Designing an antibody against a Parachlamydiales acylphosphatase

This site poses a problem of mixed chemistry: its strands and helices set acidic and basic side chains among greasy ones. A binder must cover the nonpolar patches while finding partners for the polar groups it shields from water.

The target is an acylphosphatase from Parachlamydiales: MEHSSQDVYEMHAIVKGEVQGVGFRALTRYQAQGLGLRGTVRNLSDGTVEIYAQGSKQRLEELIQKLKEEALPGQIEEASIEYFPIEQCHDDFRILH

The starting binder is an antibody Fv: VH: EVQLVESGGGLVQPGGSLRLSCAASGFDFSIYGMNWVRQAPGKGLEWVSYIRVYRGEQYYADSVKGRFTISRDNAKNSLYLQMNSLRAEDTAVYYCARPLSRTMNYAHKGHWGQGTLVTVSS VL: DIQLTQSPSSLSASVGDRVTITCQASQDIDDNLNWYQQKPGKAPKLLIYDASKLLTGVPSRFSGSGSGTDFTFTISSLQPEDIATYYCQQQYSPDRGTFGGGTKVEIK

Predicted complex (target, then binder):
Amino acid sequence: MEHSSQDVYEMHAIVKGEVQGVGFRALTRYQAQGLGLRGTVRNLSDGTVEIYAQGSKQRLEELIQKLKEEALPGQIEEASIEYFPIEQCHDDFRILH
Amino acid sequence: EVQLVESGGGLVQPGGSLRLSCAASGFDFSIYGMNWVRQAPGKGLEWVSYIRVYRGEQYYADSVKGRFTISRDNAKNSLYLQMNSLRAEDTAVYYCARPLSRTMNYAHKGHWGQGTLVTVSS
Amino acid sequence: DIQLTQSPSSLSASVGDRVTITCQASQDIDDNLNWYQQKPGKAPKLLIYDASKLLTGVPSRFSGSGSGTDFTFTISSLQPEDIATYYCQQQYSPDRGTFGGGTKVEIK
Repeated sequence: MEHSSQDVYEMHAIVKGEVQGVGFRALTRYQAQGLGLRGTVRNLSDGTVEIYAQGSKQRLEELIQKLKEEALPGQIEEASIEYFPIEQCHDDFRILH
Repeated sequence: EVQLVESGGGLVQPGGSLRLSCAASGFDFSIYGMNWVRQAPGKGLEWVSYIRVYRGEQYYADSVKGRFTISRDNAKNSLYLQMNSLRAEDTAVYYCARPLSRTMNYAHKGHWGQGTLVTVSS
Repeated sequence: DIQLTQSPSSLSASVGDRVTITCQASQDIDDNLNWYQQKPGKAPKLLIYDASKLLTGVPSRFSGSGSGTDFTFTISSLQPEDIATYYCQQQYSPDRGTFGGGTKVEIK
């Protein structure tokens, strides 16, 4: 039996690799929407992609797994991922510019 | 290989100030949040402070709020802890630590430096 | 702050014994509990994260379980190299990484 959490978490990820200009933000939004997650994804000026995703910890972990499976081999070099409990979600999942 | 090397510890009188540094190598420092954790002689571990990568959000244990300031310089791969208004109870080995990251790849199981000793006494 | 109460504060056991350490959180932290090992004179080393997930390279005699407020760390068969102090740590909230008081494990 899995523990059922009532807390909503925010995942903050910084993703390094061949991740800008290659549809990675669109992939992230697509997968996040399919999981009912809220948040944002955007390019950072250092060539990384920043993801804020909000939802249950289980669904956030599923997002990470889906990105690993559906990104091109070697596209993602390294990522930093942190979870924080939060009080409120965004309305949807958006790409920020 | 991942390395974290703390420096700047030493003997200081109560009320004094000291600045700790942590030099990072073997990983991309700029994408990780970083901790300071301390251990008084013969005592347990006590979390001190954390700094996030983006926006530089800073968090402090209640015991050090208003006296300690965490900062980082990503260009120098360095983490800092400015300690002001030092007290005897701040005497400890101070560790710089990269926390666990649940990454898409294996590599981010956390890492701790060797520590630097701060002694606050008259 | 989330307080972690770790029990016992120390224990002695024989090589081969099963060792059990508990950690109780002052509030529900889901599975956001880590277990560290600190050998004398060394920096702490992470063994288990998210209550039950064993890091690669950590021997399988180490395990963890629990969720919510009650957590257990187990060494199924104590070895001489397991002499250390063990700490639980929570990472539930951004006020971050508080530790339990530690459990010193010794060989009889």

Numbering runs sequentially along each chain. Binder residues are marked heavy or light, and all others belong to the target. Every structure and outcome here is computed, a plausible prediction that no measurement has checked. The starting design is our first lead.

1. Heavy Ile31 rests against Ile14, Glu78 and Ser80, and its backbone hydrogen-bonds to Ser80. Heavy Arg52 hydrogen-bonds to His12 and lies against Phe84. What is your verdict on heavy isoleucine 31 to lysine with heavy arginine 52 to lysine: help, hindrance or neither? A predicted hindrance. The model cannot place this design reliably. Lysine may replace both the branched hydrocarbon and the flat guanidinium poorly, but either substitution could be responsible.

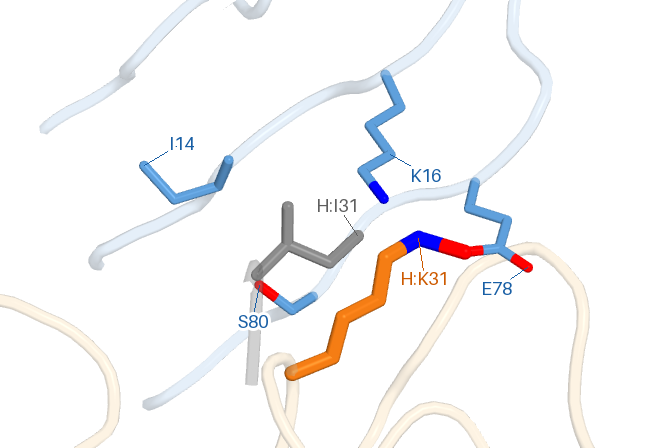
Heavy isoleucine 31 to lysine near Ile14, Lys16, Glu78 and Ser80, with the old side chain gray, the new one orange and the target blue. Each close-up shows one of several predicted models, with close polar atoms joined by dashes; the text counts only contacts that most of the models share.

2. Heavy Tyr54 leans on Leu44. With heavy tyrosine 54 to phenylalanine, would the complex be more or less stable? About equally stable, by prediction, so the lead stays. The ring still meets Leu44, and light Pro94 picks up Tyr83. The hydroxyl seems to add little in this setting.

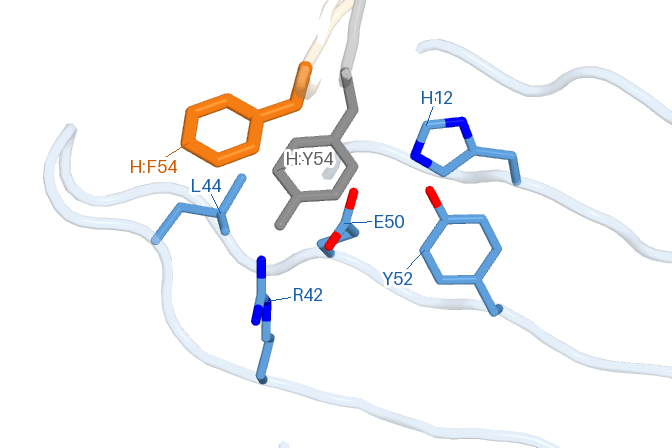
Heavy tyrosine 54 to phenylalanine, with His12, Arg42, Leu44, Glu50 and Tyr52.

3. Heavy His108 grazes Glu78 and Ala79, while light Asp30 hydrogen-bonds to Tyr9 and sits near the similarly charged Asp7. Is binding lost with heavy histidine 108 to alanine plus light aspartate 30 to serine? Yes, predicted binding declines, and the pose is uncertain. Any relief from repulsion may be outweighed by a disturbed hydrogen bond or heavy loop; the pairing hides which.

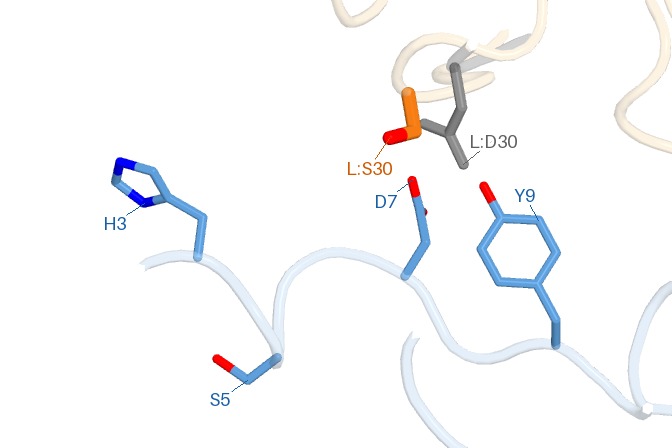
Light aspartate 30 to serine, with His3, Ser5, Asp7 and Tyr9.

4. Heavy Asn105 hydrogen-bonds to the backbone of Glu77. Should you worry about heavy asparagine 105 to leucine? Yes, binding is predicted to worsen. No dependable pose emerges. Leucine is similar in size but has no polar group, so it probably leaves that backbone without a partner.

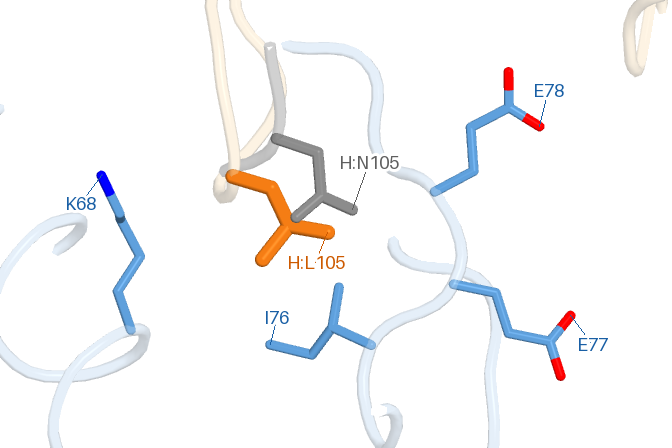
Heavy asparagine 105 to leucine, with Lys68, Ile76, Glu77 and Glu78.

5. Light Asn32 hydrogen-bonds to Tyr9 and Lys57. Does a design with light asparagine 32 to aspartate bind more tightly than the current lead? No, less tightly in the model, which leaves its placement in doubt. An acid beside Lys57 looks attractive, but light Asp31 and light Asp50 already pair with that lysine. Another may crowd negative charge while removing a hydrogen-bond donor.

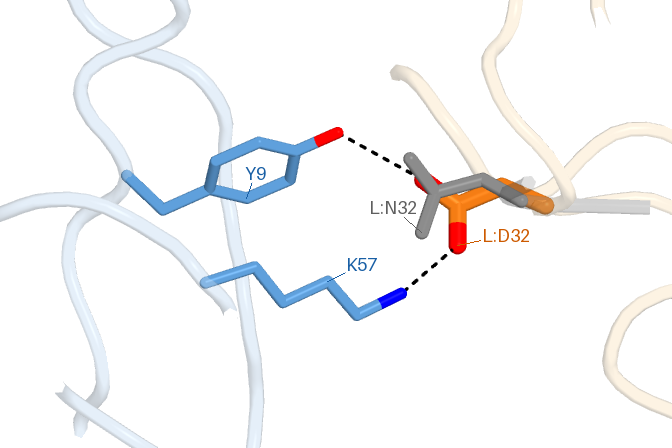
Light asparagine 32 to aspartate, with Tyr9 and Lys57.

6. Light Tyr92 nestles against Asp7, Tyr9 and Pro85. Would you call light tyrosine 92 to histidine a help, a hindrance or neither? A hindrance, the prediction says, with no trustworthy arrangement to inspect. The smaller, more polar ring probably covers Tyr9 and Pro85 less well.

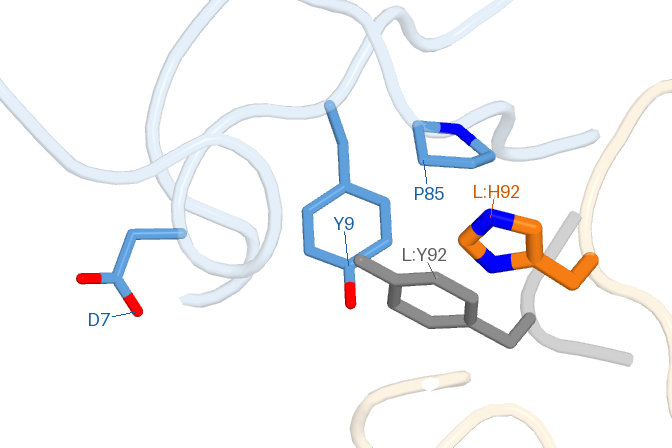
Light tyrosine 92 to histidine, with Asp7, Tyr9 and Pro85.

7. Next to that same tyrosine, light Ser93 just brushes Pro85. Would light tyrosine 92 to glycine with light serine 93 to isoleucine make the complex more or less stable? Less stable, as computed, and its geometry is unresolved. Losing the ring is a likely cause, consistent with the histidine result, though the isoleucine's own effect is unknown.

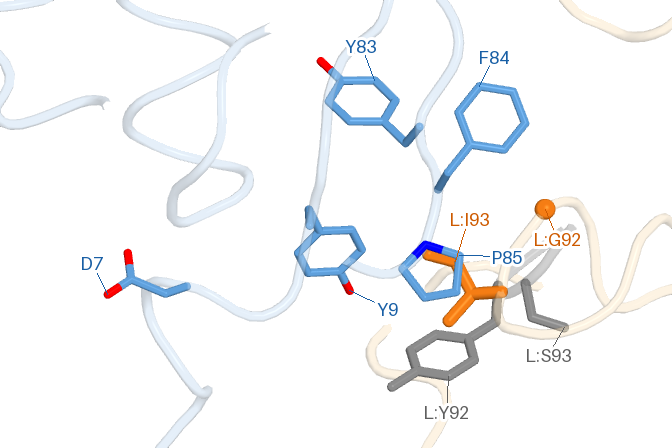
Light tyrosine 92 to glycine and light serine 93 to isoleucine, with Asp7, Tyr9, Tyr83, Phe84 and Pro85.

8. Heavy Met104 tucks against Ile64, Lys68 and Ile76, and light Lys53 forms a salt bridge with Glu61. Is binding lost with heavy methionine 104 to phenylalanine plus light lysine 53 to glutamate? Yes, modelled binding falls, and the antibody finds no convincing position. A rigid ring may not fit where flexible methionine does, and the new acid could repel Glu61. Either might suffice.

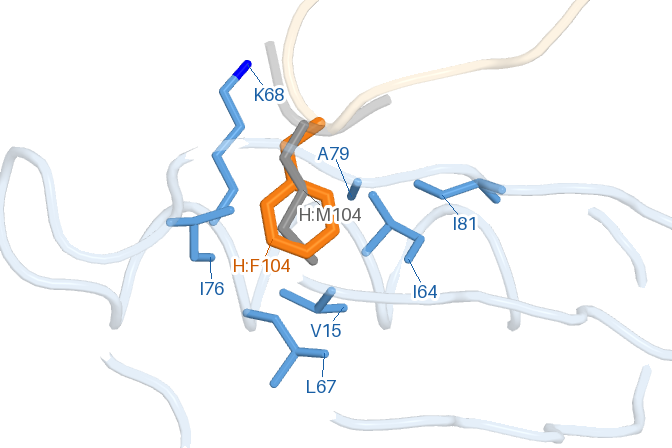
Heavy methionine 104 to phenylalanine, with Val15, Ile64, Leu67, Lys68, Ile76, Ala79 and Ile81.

9. Heavy Ser101 hydrogen-bonds to the backbone of Ile81, and light Lys53 still pairs with Glu61. Is there cause for concern in heavy serine 101 to glycine with light lysine 53 to methionine? Yes, binding is expected to suffer, and the docking is unreliable. Each substitution removes a polar group that had a partner, which may explain the result, but their costs cannot be separated.

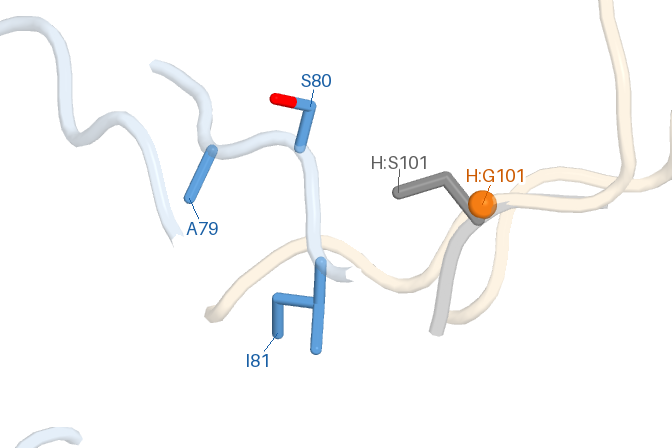
Heavy serine 101 to glycine, with Ala79, Ser80 and Ile81.

10. Light Asp50 forms a salt bridge with Lys57 but also lies near the acidic Glu61. Does light aspartate 50 to methionine give tighter binding than the current lead? No, weaker binding is predicted, without a settled pose. The attraction to Lys57 may matter more than the repulsion, or the longer side chain may fit badly.

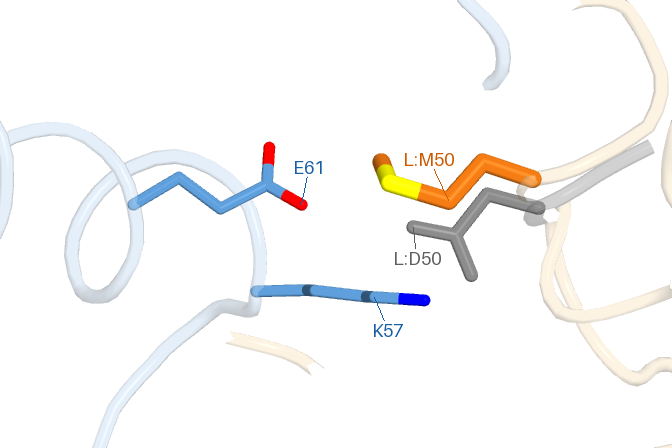
Light aspartate 50 to methionine, overlaid on the earlier design's pose, with Lys57 and Glu61.

11. Heavy Glu57 has no lasting contact with the target. Heavy Arg102 lies against Tyr83, close to the positive charge of the target's Lys57. How do you judge heavy glutamate 57 to arginine with heavy arginine 102 to glycine? A predicted help, and this design becomes the current lead. Heavy Gly102 makes a backbone-to-backbone hydrogen bond with Ile81, while heavy Arg57 only skims Glu87. Elsewhere, heavy Asp28 settles against Lys16, heavy Arg55 leaves Tyr52, and light Asp30 is no longer near Asp7. Glycine plausibly relieves repulsion and lets the loop approach the strand, though neither substitution is tested alone.

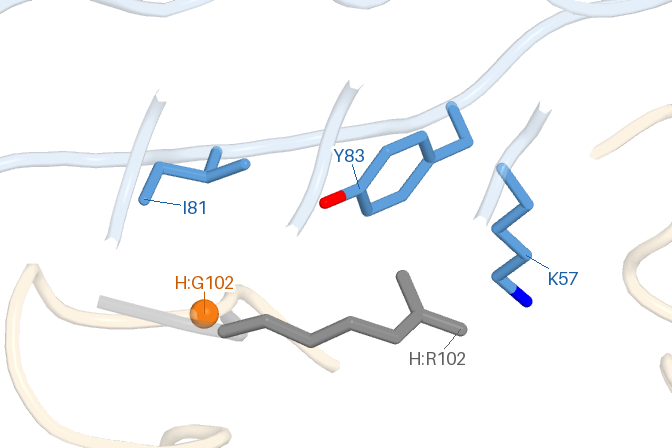
Heavy arginine 102 to glycine, with the target's Lys57, Ile81 and Tyr83.

12. Light Asp31 makes a salt bridge with the target's Lys57. Would light aspartate 31 to asparagine raise or lower the complex's stability? Predicted stability is about the same, so the lead stays. The asparagine hardly reaches the lysine; light Tyr92 gains contact with Tyr9, and heavy Met104 loses contact with Ala79. This bridge seems dispensable, perhaps because light Asp50 still supplies a countercharge.

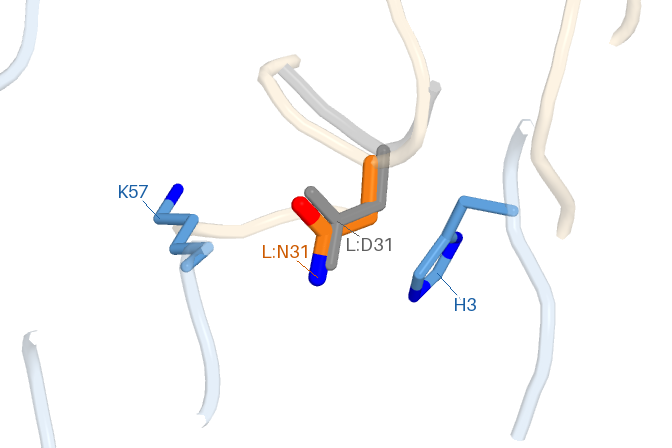
Light aspartate 31 to asparagine, with His3 and Lys57.

13. Heavy Asp28 lies against Lys16 and forms a salt bridge with it, but is also near Glu78. Is binding lost with heavy aspartate 28 to threonine? No, the model predicts a gain, and this design takes over as the current lead. Threonine stays against Lys16, hydrogen-bonds to both neighbors, and adds a bond from its backbone to Glu78. Between opposite charges, a neutral hydroxyl can probably serve both while repelling neither.

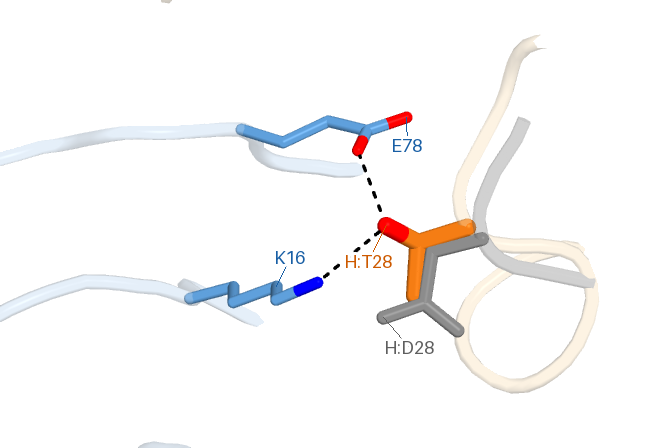
Heavy aspartate 28 to threonine, with Lys16 and Glu78.

14. Heavy Thr28 now hydrogen-bonds to Lys16 and Glu78. Should heavy threonine 28 to isoleucine worry you? Yes, predicted binding worsens, and threonine is kept. Isoleucine touches both residues but hydrogen-bonds to neither, and heavy Val53 loses contact with Ile14. Branching and neutrality are apparently not enough without the hydroxyl.

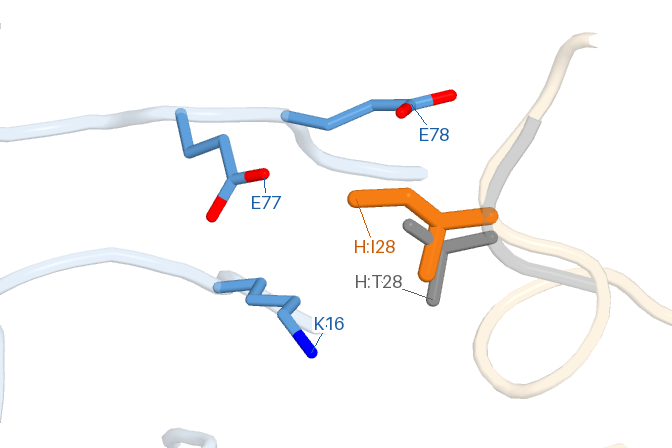
Heavy threonine 28 to isoleucine, with Lys16, Glu77 and Glu78.

15. Heavy Arg57 holds no persistent contact in the current lead, and light Pro94 sits against Tyr83 and Phe84. Does heavy arginine 57 to lysine with light proline 94 to tyrosine bind more tightly? Yes, more tightly by prediction, making this the current lead. Heavy Lys57 stays unengaged, while light Tyr94 spreads over Glu82, Tyr83 and Phe84 and bonds backbone to backbone with Tyr83. Heavy Arg52 gains a salt bridge with Glu82, and heavy Tyr54 now touches Asp46 and hydrogen-bonds to Thr48. Heavy Gly102 loses its bond to Ile81, and heavy Val53 its contact with Ile14. Tyrosine offers a broad ring and the backbone NH that proline lacks, making it the likelier cause, though it is not isolated.

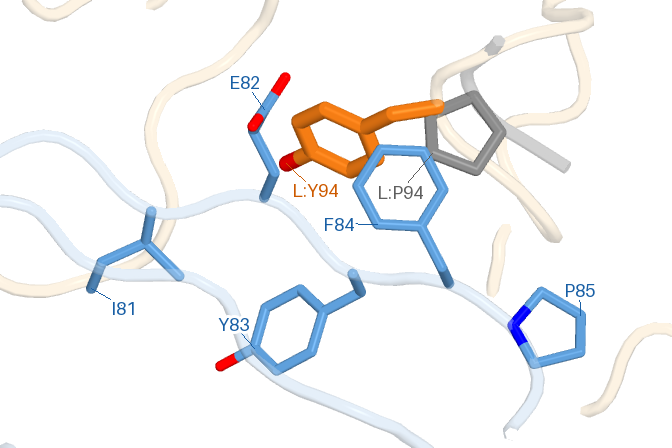
Light proline 94 to tyrosine, with Ile81, Glu82, Tyr83, Phe84 and Pro85.

This last design is the best overall, with a confidently modelled interface and predicted binding far better than at the start. It carries heavy Thr28, heavy Lys57, heavy Gly102 and light Tyr94: VH: EVQLVESGGGLVQPGGSLRLSCAASGFTFSIYGMNWVRQAPGKGLEWVSYIRVYRGKQYYADSVKGRFTISRDNAKNSLYLQMNSLRAEDTAVYYCARPLSGTMNYAHKGHWGQGTLVTVSS VL: DIQLTQSPSSLSASVGDRVTITCQASQDIDDNLNWYQQKPGKAPKLLIYDASKLLTGVPSRFSGSGSGTDFTFTISSLQPEDIATYYCQQQYSYDRGTFGGGTKVEIK

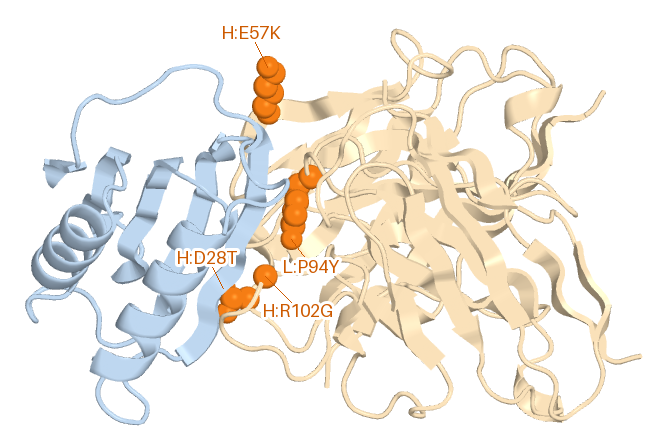
The final complex, with the target pale blue, the binder pale orange and side chains that differ from the start as orange spheres.

What does this target want? The predictions favor close pairing with the strand from Glu77 to Pro85: small residues at heavy 101 and 102, a polar one at heavy 105, and tyrosines at light 92 and 94. They favor a neutral hydroxyl at heavy 28, between Lys16 and Glu78. Around the target's Lys57, they favor asparagine at light 32 and an acid at light 50, while light 31 can go uncharged. Heavy Ile31, heavy Arg52 and heavy Met104 also carry the modelled interface, offering branched hydrocarbon, guanidinium and flexible nonpolar bulk, though each is tested only in a pair.

The predictions discourage shrinking the ring at light 92, crowding acids around Lys57, and trading hydrogen-bonding side chains for purely greasy ones. Before adding a charge to this mixed surface, check every neighbor it would face.